# Editing a nanobody against a DUF503 protein

The target is a bacterial DUF503 domain-containing protein.

Target sequence: MPAHCGVMTIELRFPEAQTLKDKRQVLHSLLDRLAARFNLSVAETDGNDLHQRAAIALACVANSPEHCREVLDKALALVESEPRAMVLSVEKEVG

Starting nanobody, numbered sequentially along the chain: QVQLVESGGGLVQAGGSLRLSCAASGNIFDLNVMGWYRQTPGSQRELVATILRDYKTGAGNTNYVDSVKGRFTISGDNAKNTVYLQMSSLKPEDTAVYYCNLRQYDSSRSKRYDYWGQGTQVTVSS

Predicted starting complex, target first:
């Protein structure tokens, strides 16, 4: 069975963060929860110096494109349930 | 199509309680996030509470902004596709229009859908 890969990039805003420390606390908690809950590779990819913005990337491998989409959608739902972060954009690619 | 209808808003004195309801109708998927947002004039709409629902696993995780923790409780009745916000120990700062939101995910089409209610006014007098 061929392997399938899914990649998702999410741009985030942290409207109540007043310092980089405030943002990183929320961001790192979110990345940790994603990694603990799902079999995903997760990383911050942009916005390291911005106290209210970040971009994150998530990647998964599965034996069907449908399973990749399901895992990525569950991860997105987790991110969207976080009240201290706001999703600005989502780009998703499954191959 | 999904429609969201909020109810339960009104005028209450500080320290009082209100229960908001949001009834969802239409094609509701197994994986969704329902939430309550609030907005005052001149400000952006802010998230208050969410409930992540995954009918396949039975998950119902809730999250709150810090300013309402311990005072507000979000809950759901899956049989009625209804979400509630129980608000206690209300403060004048809680005065806002409260909006229900539903975000749901169709993995087969790689689509995310976002729906809003019309809003219900909550006014907390001192």
């Amino acid at each position: 069975m061929p392997a399938h890969c899914g990649v998702m990039t999410i741009e985030l805003r942290f409207p109540e963060a007043q310092t980089l420390k405030d943002k990183r606390q929320v961001l790192h908690s979110l990345l940790d929860r994603l990694a603990a809950r799902f079999n995903l590779s997760v990383a911050e990819t942009d916005g390291n110096d911005l106290h209210q913005r970040a971009a994150i990337a998530l990647a998964c491998v599965a034996n069907s494109p449908e399973h990749c989409r399901e895992v990525l959608d569950k991860a997105l739902a987790l991110v969207e349930s976080e009240p201290r972060a706001m999703v600005l954009s989502v780009e998703k690619e499954v191959g | 199509q999904v429609q969201l209808v909020e109810s339960g808003g009104g005028l209450v004195q500080a320290g009082g309680s209100l229960r908001l309801s949001c009834a969802a109708s239409g094609n509701i998927f197994d994986l969704n996030v329902m939430g309550w947002y609030r907005q005052t004039p001149g400000s952006q709409r802010e998230l208050v509470a969410t409930i992540l629902r995954d009918y396949k696993t039975g998950a119902g995780n809730t999250n709150y902004v810090d300013s309402v923790k311990g005072r507000f409780t979000i809950s759901g009745d899956n049989a009625k596709n209804t979400v509630y916000l129980q608000m206690s120990s209300l403060k004048p700062e809680d005065t806002a229009v409260y909006y229900c939101n539903l975000r749901q995910y169709d993995s087969s089409r790689s689509k995310r859908y976002d729906y809003w209610g019309q809003g219900t006014q909550v006014t907390v007098s001192s």

All structures and outcomes here are computed rather than measured, with each edit's effect inferred from a prediction of the complex.

## Asparagine in place of Leu31, proline in place of Thr50

The binder's Leu31, in CDR1, lies against the target's helical Asp73, Lys74 and Ala77. Thr50, in CDR2, touches the target's Ser81 and hydrogen-bonds to its backbone.

With both replaced, predicted affinity falls, and the starting sequence remains the working design. The candidate has no reliable placement on the target. Asparagine sacrifices hydrophobic surface and proline cannot donate a hydrogen bond, so either could be responsible.

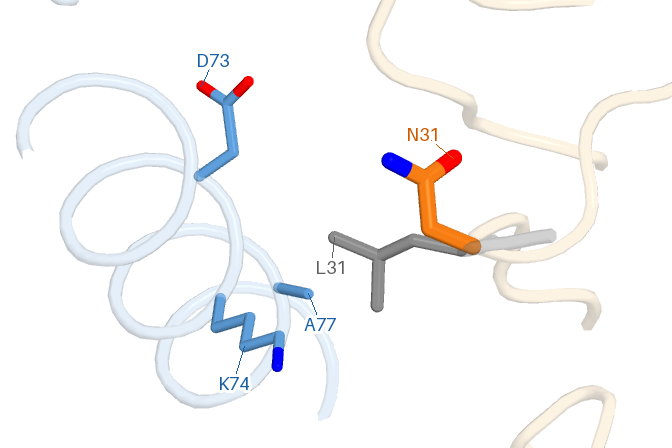
Asparagine in place of Leu31, overlaid on the earlier pose near Asp73, Lys74 and Ala77, with the old side chain gray, the new one orange and target residues blue. Dashes in these pictures mark polar contacts in a single prediction; a bond that most other predictions lack is treated as absent in the text.

## Leucine in place of Tyr105, aspartate in place of Ser110

Both positions are in CDR3. Tyr105 rests on the target's Asp73, Leu76 and Ala77 and hydrogen-bonds to Glu80, while Ser110 only grazes the target's Arg69 and Lys92.

Predicted affinity falls, and both edits are dropped. The binding mode becomes uncertain. Losing tyrosine's ring and hydroxyl is a plausible cause, though the aspartate's effect cannot be separated out.

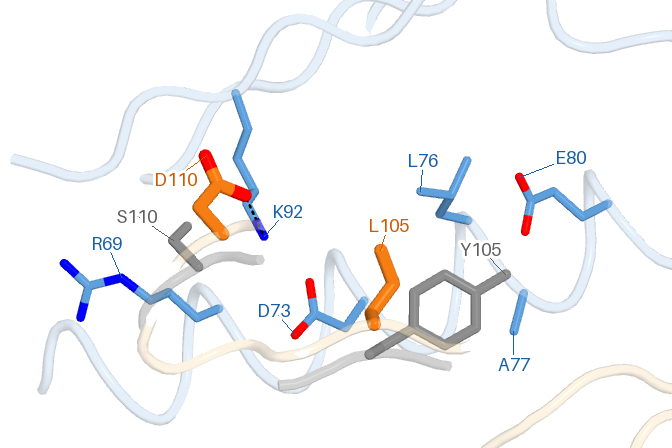
Leucine in place of Tyr105 and aspartate in place of Ser110, with target Arg69, Asp73, Leu76, Ala77, Glu80 and Lys92.

## Proline in place of Ser108

Ser108, in CDR3, makes only glancing contact with the target's Arg69.

Predicted affinity rises, and Pro108 enters the working design. Its contact with Arg69 is just as faint, and the binder's Lys56 loses a salt bridge to the target's Glu70. The contacts don't explain the gain, but proline may steady the loop by restricting its backbone.

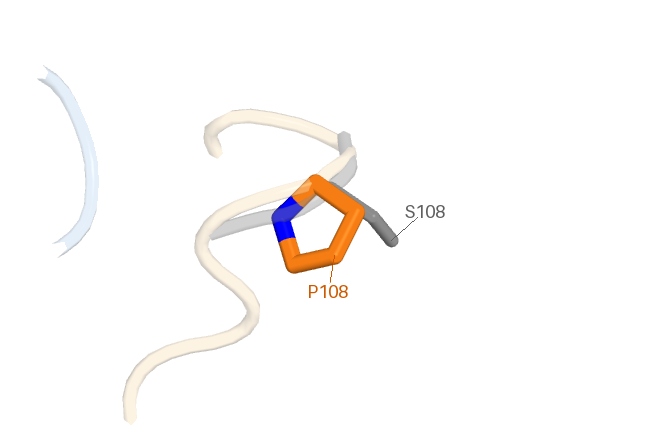
Proline in place of Ser108, with no target residue close enough to draw.

## Aspartate in place of Ser107, lysine in place of Arg112

In CDR3, Ser107 sits against the target's Arg69 and Glu70 and hydrogen-bonds to Asp73. Arg112 forms a salt bridge with the target's Glu80.

This pair brings a large fall in predicted affinity and is discarded. No dependable pose emerges. Aspartate may be repelled by Glu70 and Asp73, and lysine may reach Glu80 less well than arginine, but the candidate cannot distinguish these effects.

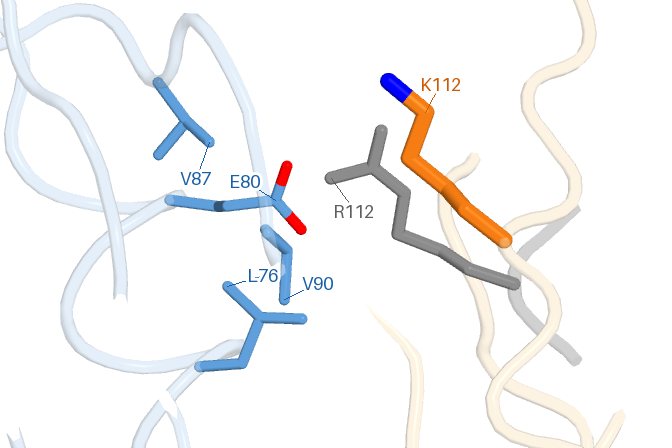
Lysine in place of Arg112, overlaid on the earlier pose near target Leu76, Glu80, Val87 and Val90.

## Asparagine in place of Leu31

This time the leucine covering the target's Asp73, Lys74 and Ala77 is replaced on its own.

Predicted affinity falls sharply, so Leu31 stays. Even with Thr50 intact, the binder finds no convincing position. Although Asp73 and Lys74 are charged, their carbon stems and the methyl of Ala77 offer a nonpolar patch that a small amide probably covers poorly.

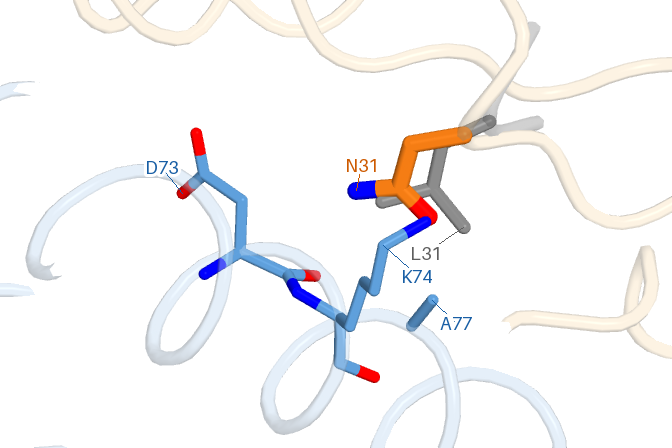
Asparagine in place of Leu31, beside target Asp73, Lys74 and Ala77.

## Lysine in place of Arg103

Arg103, in CDR3, leans against the target's Glu80.

Here predicted affinity rises, and Lys103 is carried forward. It touches the same glutamate and keeps the positive charge. No new contact accounts for the improvement, though a slimmer side chain may fit more easily where the binder's Tyr105 and Arg112 also approach Glu80.

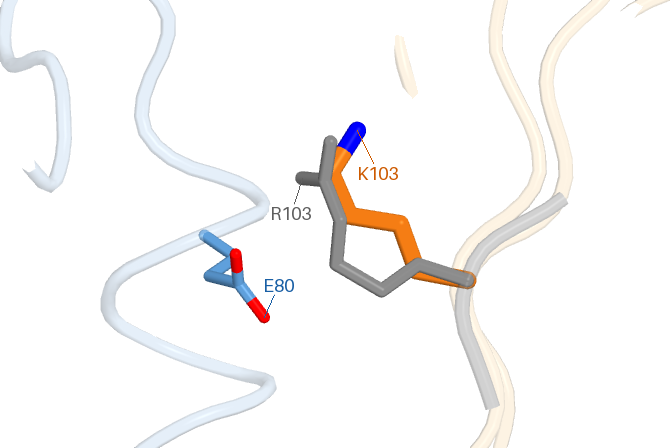
Lysine in place of Arg103, next to target Glu80.

## Tyrosine in place of Leu31

The next candidate puts an aromatic ring where leucine meets the target's Asp73, Lys74 and Ala77.

The result is a fall in predicted affinity, and leucine is retained. Tyrosine touches Lys74 and Ala77 and adds a hydrogen bond to the Lys74 backbone, but it loses Asp73. The new bond apparently fails to compensate for a poorer match in shape.

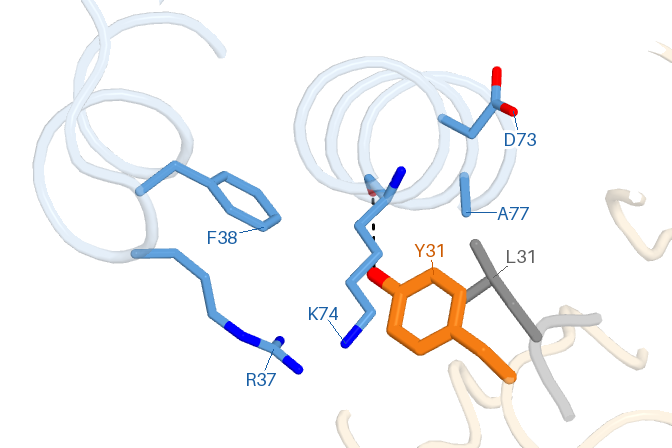
Tyrosine in place of Leu31, with target Arg37, Phe38, Asp73, Lys74 and Ala77.

## Arginine in place of Ser107

Ser107 is tucked beside the target's Arg69 and Glu70, with a hydrogen bond to Asp73.

Predicted affinity falls steeply, and the edit is set aside. The complex has no well-defined arrangement. A positive charge might seem suited to the nearby acids, but arginine is probably too bulky and could also repel Arg69. Poor tolerance of anything larger than serine would fit the earlier aspartate candidate too.

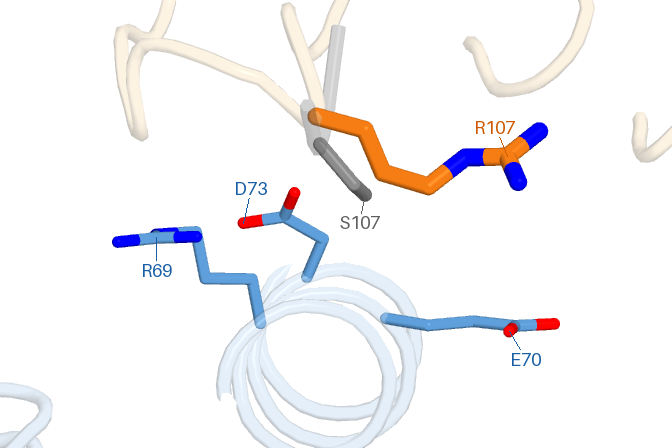
Arginine in place of Ser107, among target Arg69, Glu70 and Asp73.

## Serine in place of Leu52

In the working design, Leu52 of CDR2 contacts the target's Ala77, Leu78 and Ser81.

Shortening it makes predicted affinity fall, so it remains leucine. Serine keeps no consistent contact with the target, and the binder's Leu31 also loses touch with Ala77. This suggests that the two leucines work together to cover the helix's hydrophobic face.

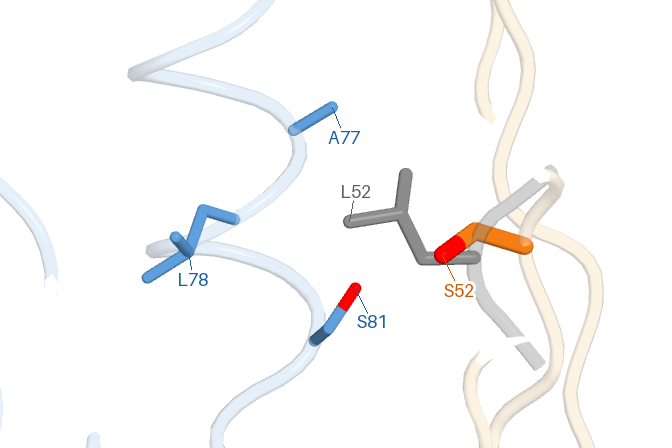
Serine in place of Leu52, with target Ala77, Leu78 and Ser81.

## Methionine in place of Thr50

Thr50 fits against the target's Ser81 and hydrogen-bonds to its backbone.

A large fall in predicted affinity follows, and threonine is kept. Methionine still touches Ser81, but the hydrogen bond is gone. The site seems to need a short side chain with a hydroxyl, which the proline tried earlier also lacks.

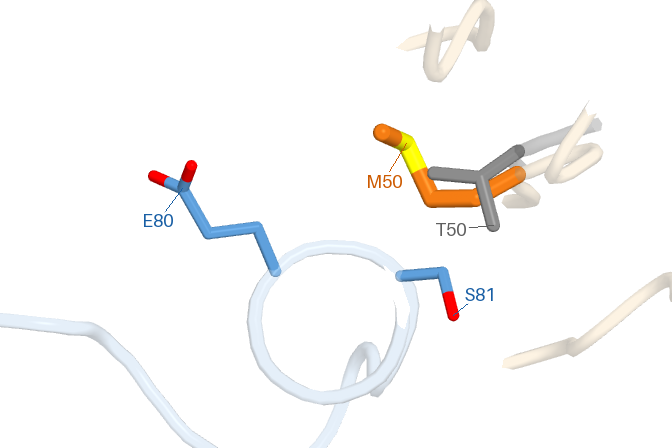
Methionine in place of Thr50, near target Glu80 and Ser81.

## Glutamine in place of Tyr105

Tyr105 stretches across the target's Asp73, Leu76 and Ala77 to hydrogen-bond with Glu80.

Predicted affinity falls a long way, leaving the working design unchanged. The candidate cannot be placed with confidence. Glutamine can donate hydrogen bonds, but it lacks the broad ring that likely shields Leu76 and Ala77 from water.

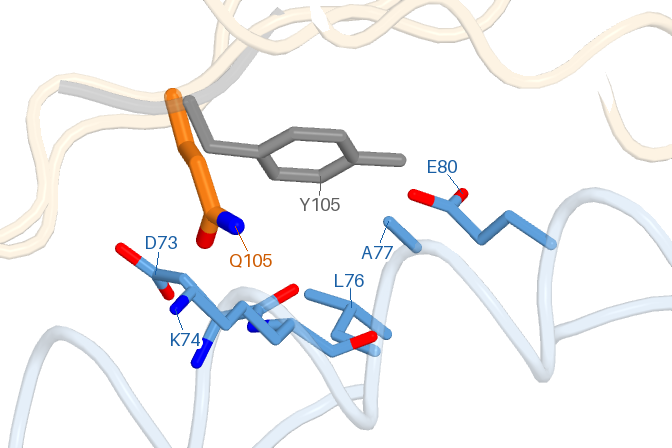
Glutamine in place of Tyr105, overlaid on the earlier pose with target Asp73, Lys74, Leu76, Ala77 and Glu80.

## Leucine in place of Phe29, asparagine in place of Ser110

Phe29, in CDR1, has no lasting contact with the target. Ser110 just brushes the target's Arg69 and Lys92.

Together these edits make predicted affinity rise, and both join the working design. Leu29 still makes no regular contact, whereas Asn110 settles against Arg69 and hydrogen-bonds to Lys92, on a target strand. The amide's extra reach is a reasonable explanation, but neither edit is tested alone, so the credit cannot be assigned.

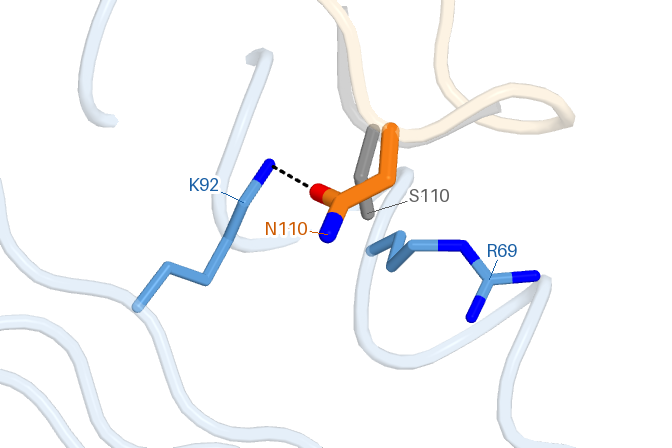
Asparagine in place of Ser110, with target Arg69 and Lys92.

## Isoleucine in place of Leu31

Leu31, still against the target's Asp73, Lys74 and Ala77, is exchanged for its isomer.

Predicted affinity falls heavily, and the edit is rejected. Isoleucine retains only Lys74. The binder's Glu46 also moves away from the target's like-charged Glu16, which is evidently no rescue. Isoleucine branches closer to the backbone, so this result, with those for asparagine and tyrosine, suggests that leucine's shape matters as well as its hydrophobicity.

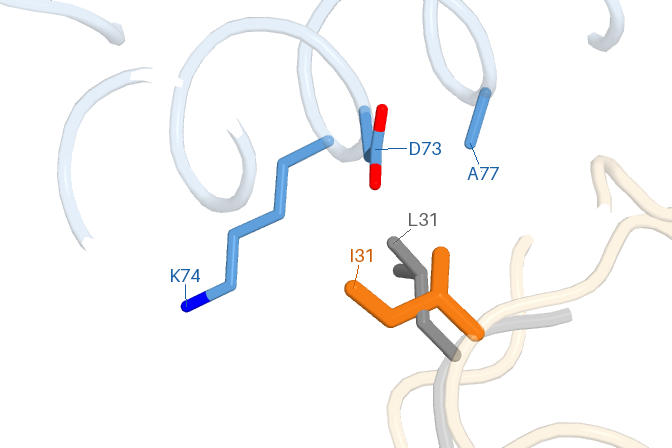
Isoleucine in place of Leu31, beside target Asp73, Lys74 and Ala77.

## Arginine in place of Ser107, with Leu29 and Asn110 present

In the updated working design, Ser107 keeps its contacts with the target's Arg69, Glu70 and Asp73, and its backbone now hydrogen-bonds to Arg69 as well.

Once again there is a steep fall in predicted affinity, and serine stays. As before, no trustworthy pose is found, supporting the idea that this part of the loop lies too close to the helix for a long side chain.

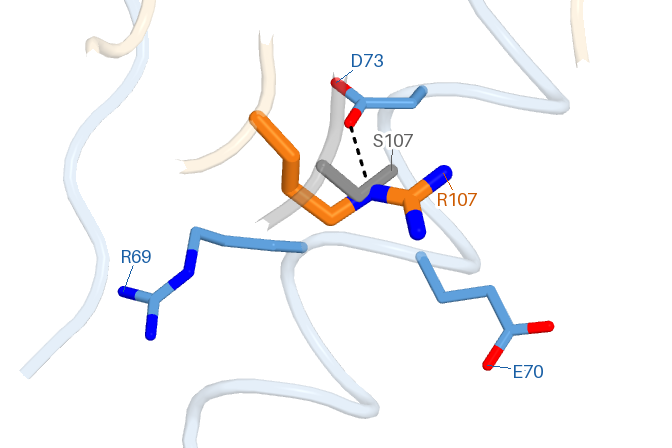
Arginine in place of Ser107, with target Arg69, Glu70 and Asp73.

## Arginine in place of Tyr105

Tyr105 lies along the target's Asp73, Leu76, Ala77 and Glu80, hydrogen-bonding to the glutamate.

Predicted affinity falls markedly, so tyrosine is preserved. The binder's placement is unresolved, although arginine could in principle pair with either acid. Like leucine and glutamine, it probably cannot reproduce the combination of a flat hydrophobic ring and a polar tip.

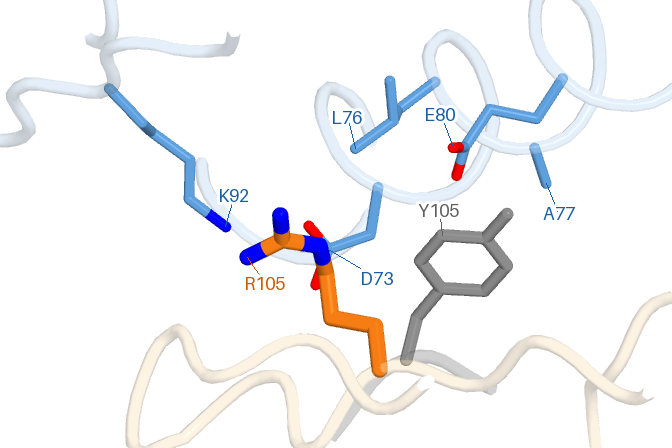
Arginine in place of Tyr105, overlaid on the earlier pose with target Asp73, Leu76, Ala77, Glu80 and Lys92.

## Valine in place of Met34

Met34, in CDR1, makes no sustained contact with the target.

With valine, predicted affinity rises, and the working design takes the edit. Val34 does not engage the target either, but the binder's framework residue Val65 gains contact with Pro83, in a target loop. The effect is presumably indirect, perhaps a change in internal packing that adjusts how the nanobody sits.

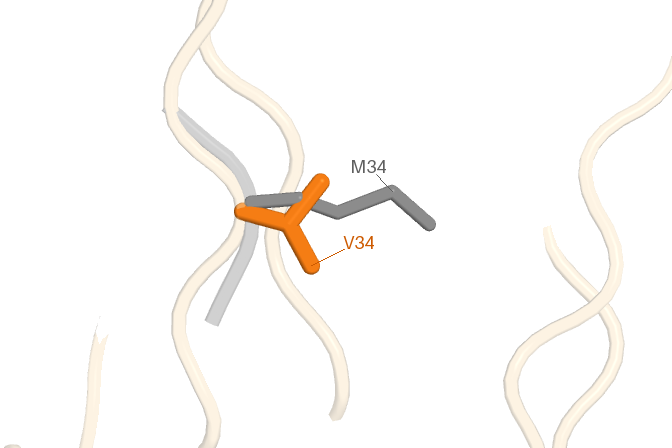
Valine in place of Met34, with no target residue near enough to show.

## Tyrosine in place of Asn110

Asn110 rests against the target's Arg69 and hydrogen-bonds to Lys92.

Predicted affinity falls, and asparagine remains. Tyrosine touches both residues and hydrogen-bonds to the Lys92 backbone. Elsewhere, the binder's Tyr105 gains packing against the target's Glu80, while Pro108 loses contact with the target's Glu66. The ring may displace the loop, though these mixed changes don't clearly explain the outcome.

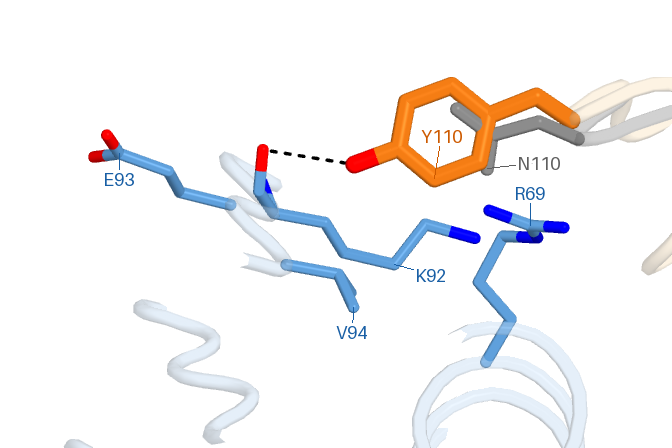
Tyrosine in place of Asn110, with target Arg69, Lys92, Glu93 and Val94.

## The resulting design and what the target favors

The best design carries Leu29, Val34, Lys103, Pro108 and Asn110. Its predicted affinity is far above the starting nanobody's, and its interface is modelled with confidence.

Final sequence: QVQLVESGGGLVQAGGSLRLSCAASGNILDLNVVGWYRQTPGSQRELVATILRDYKTGAGNTNYVDSVKGRFTISGDNAKNTVYLQMSSLKPEDTAVYYCNLKQYDSPRNKRYDYWGQGTQVTVSS

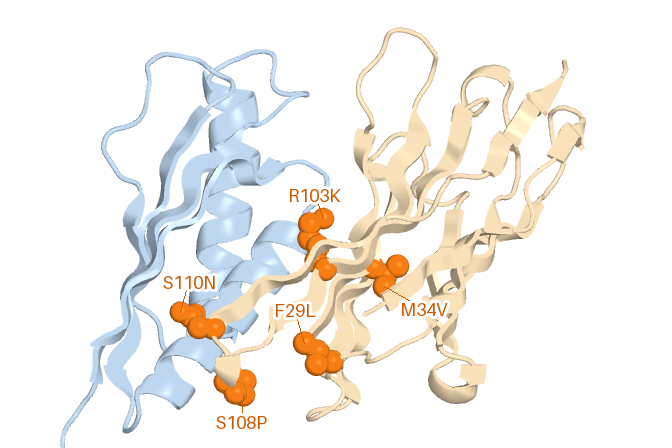
The whole final complex, with the target pale blue, the binder pale orange and side chains that differ from the start as orange spheres.

The predictions favor a binder that closely follows the target's helix from Glu66 to Ser81. Around the target's Ala77, they favor leucines at binder positions 31 and 52, and tyrosine at 105 to cover Leu76 and hydrogen-bond to Glu80. Small hydroxyl side chains suit the flanking sites, with Thr50 at the target's Ser81 backbone and Ser107 at its Asp73.

Positive residues at binder positions 103 and 112 meet the target's Glu80, with lysine preferred over arginine at 103. Proline suits position 108 and valine position 34, while asparagine does better than tyrosine at 110, opposite the target's Arg69 and Lys92. The framework's Leu47, Asn63 and Val65 complete the interface at the target's Pro83.

The predictions argue against reshaping Leu31, shrinking Leu52, removing the Tyr105 ring, or putting long side chains at 50 and 107. They favor preserving these central contacts and making modest edits around them.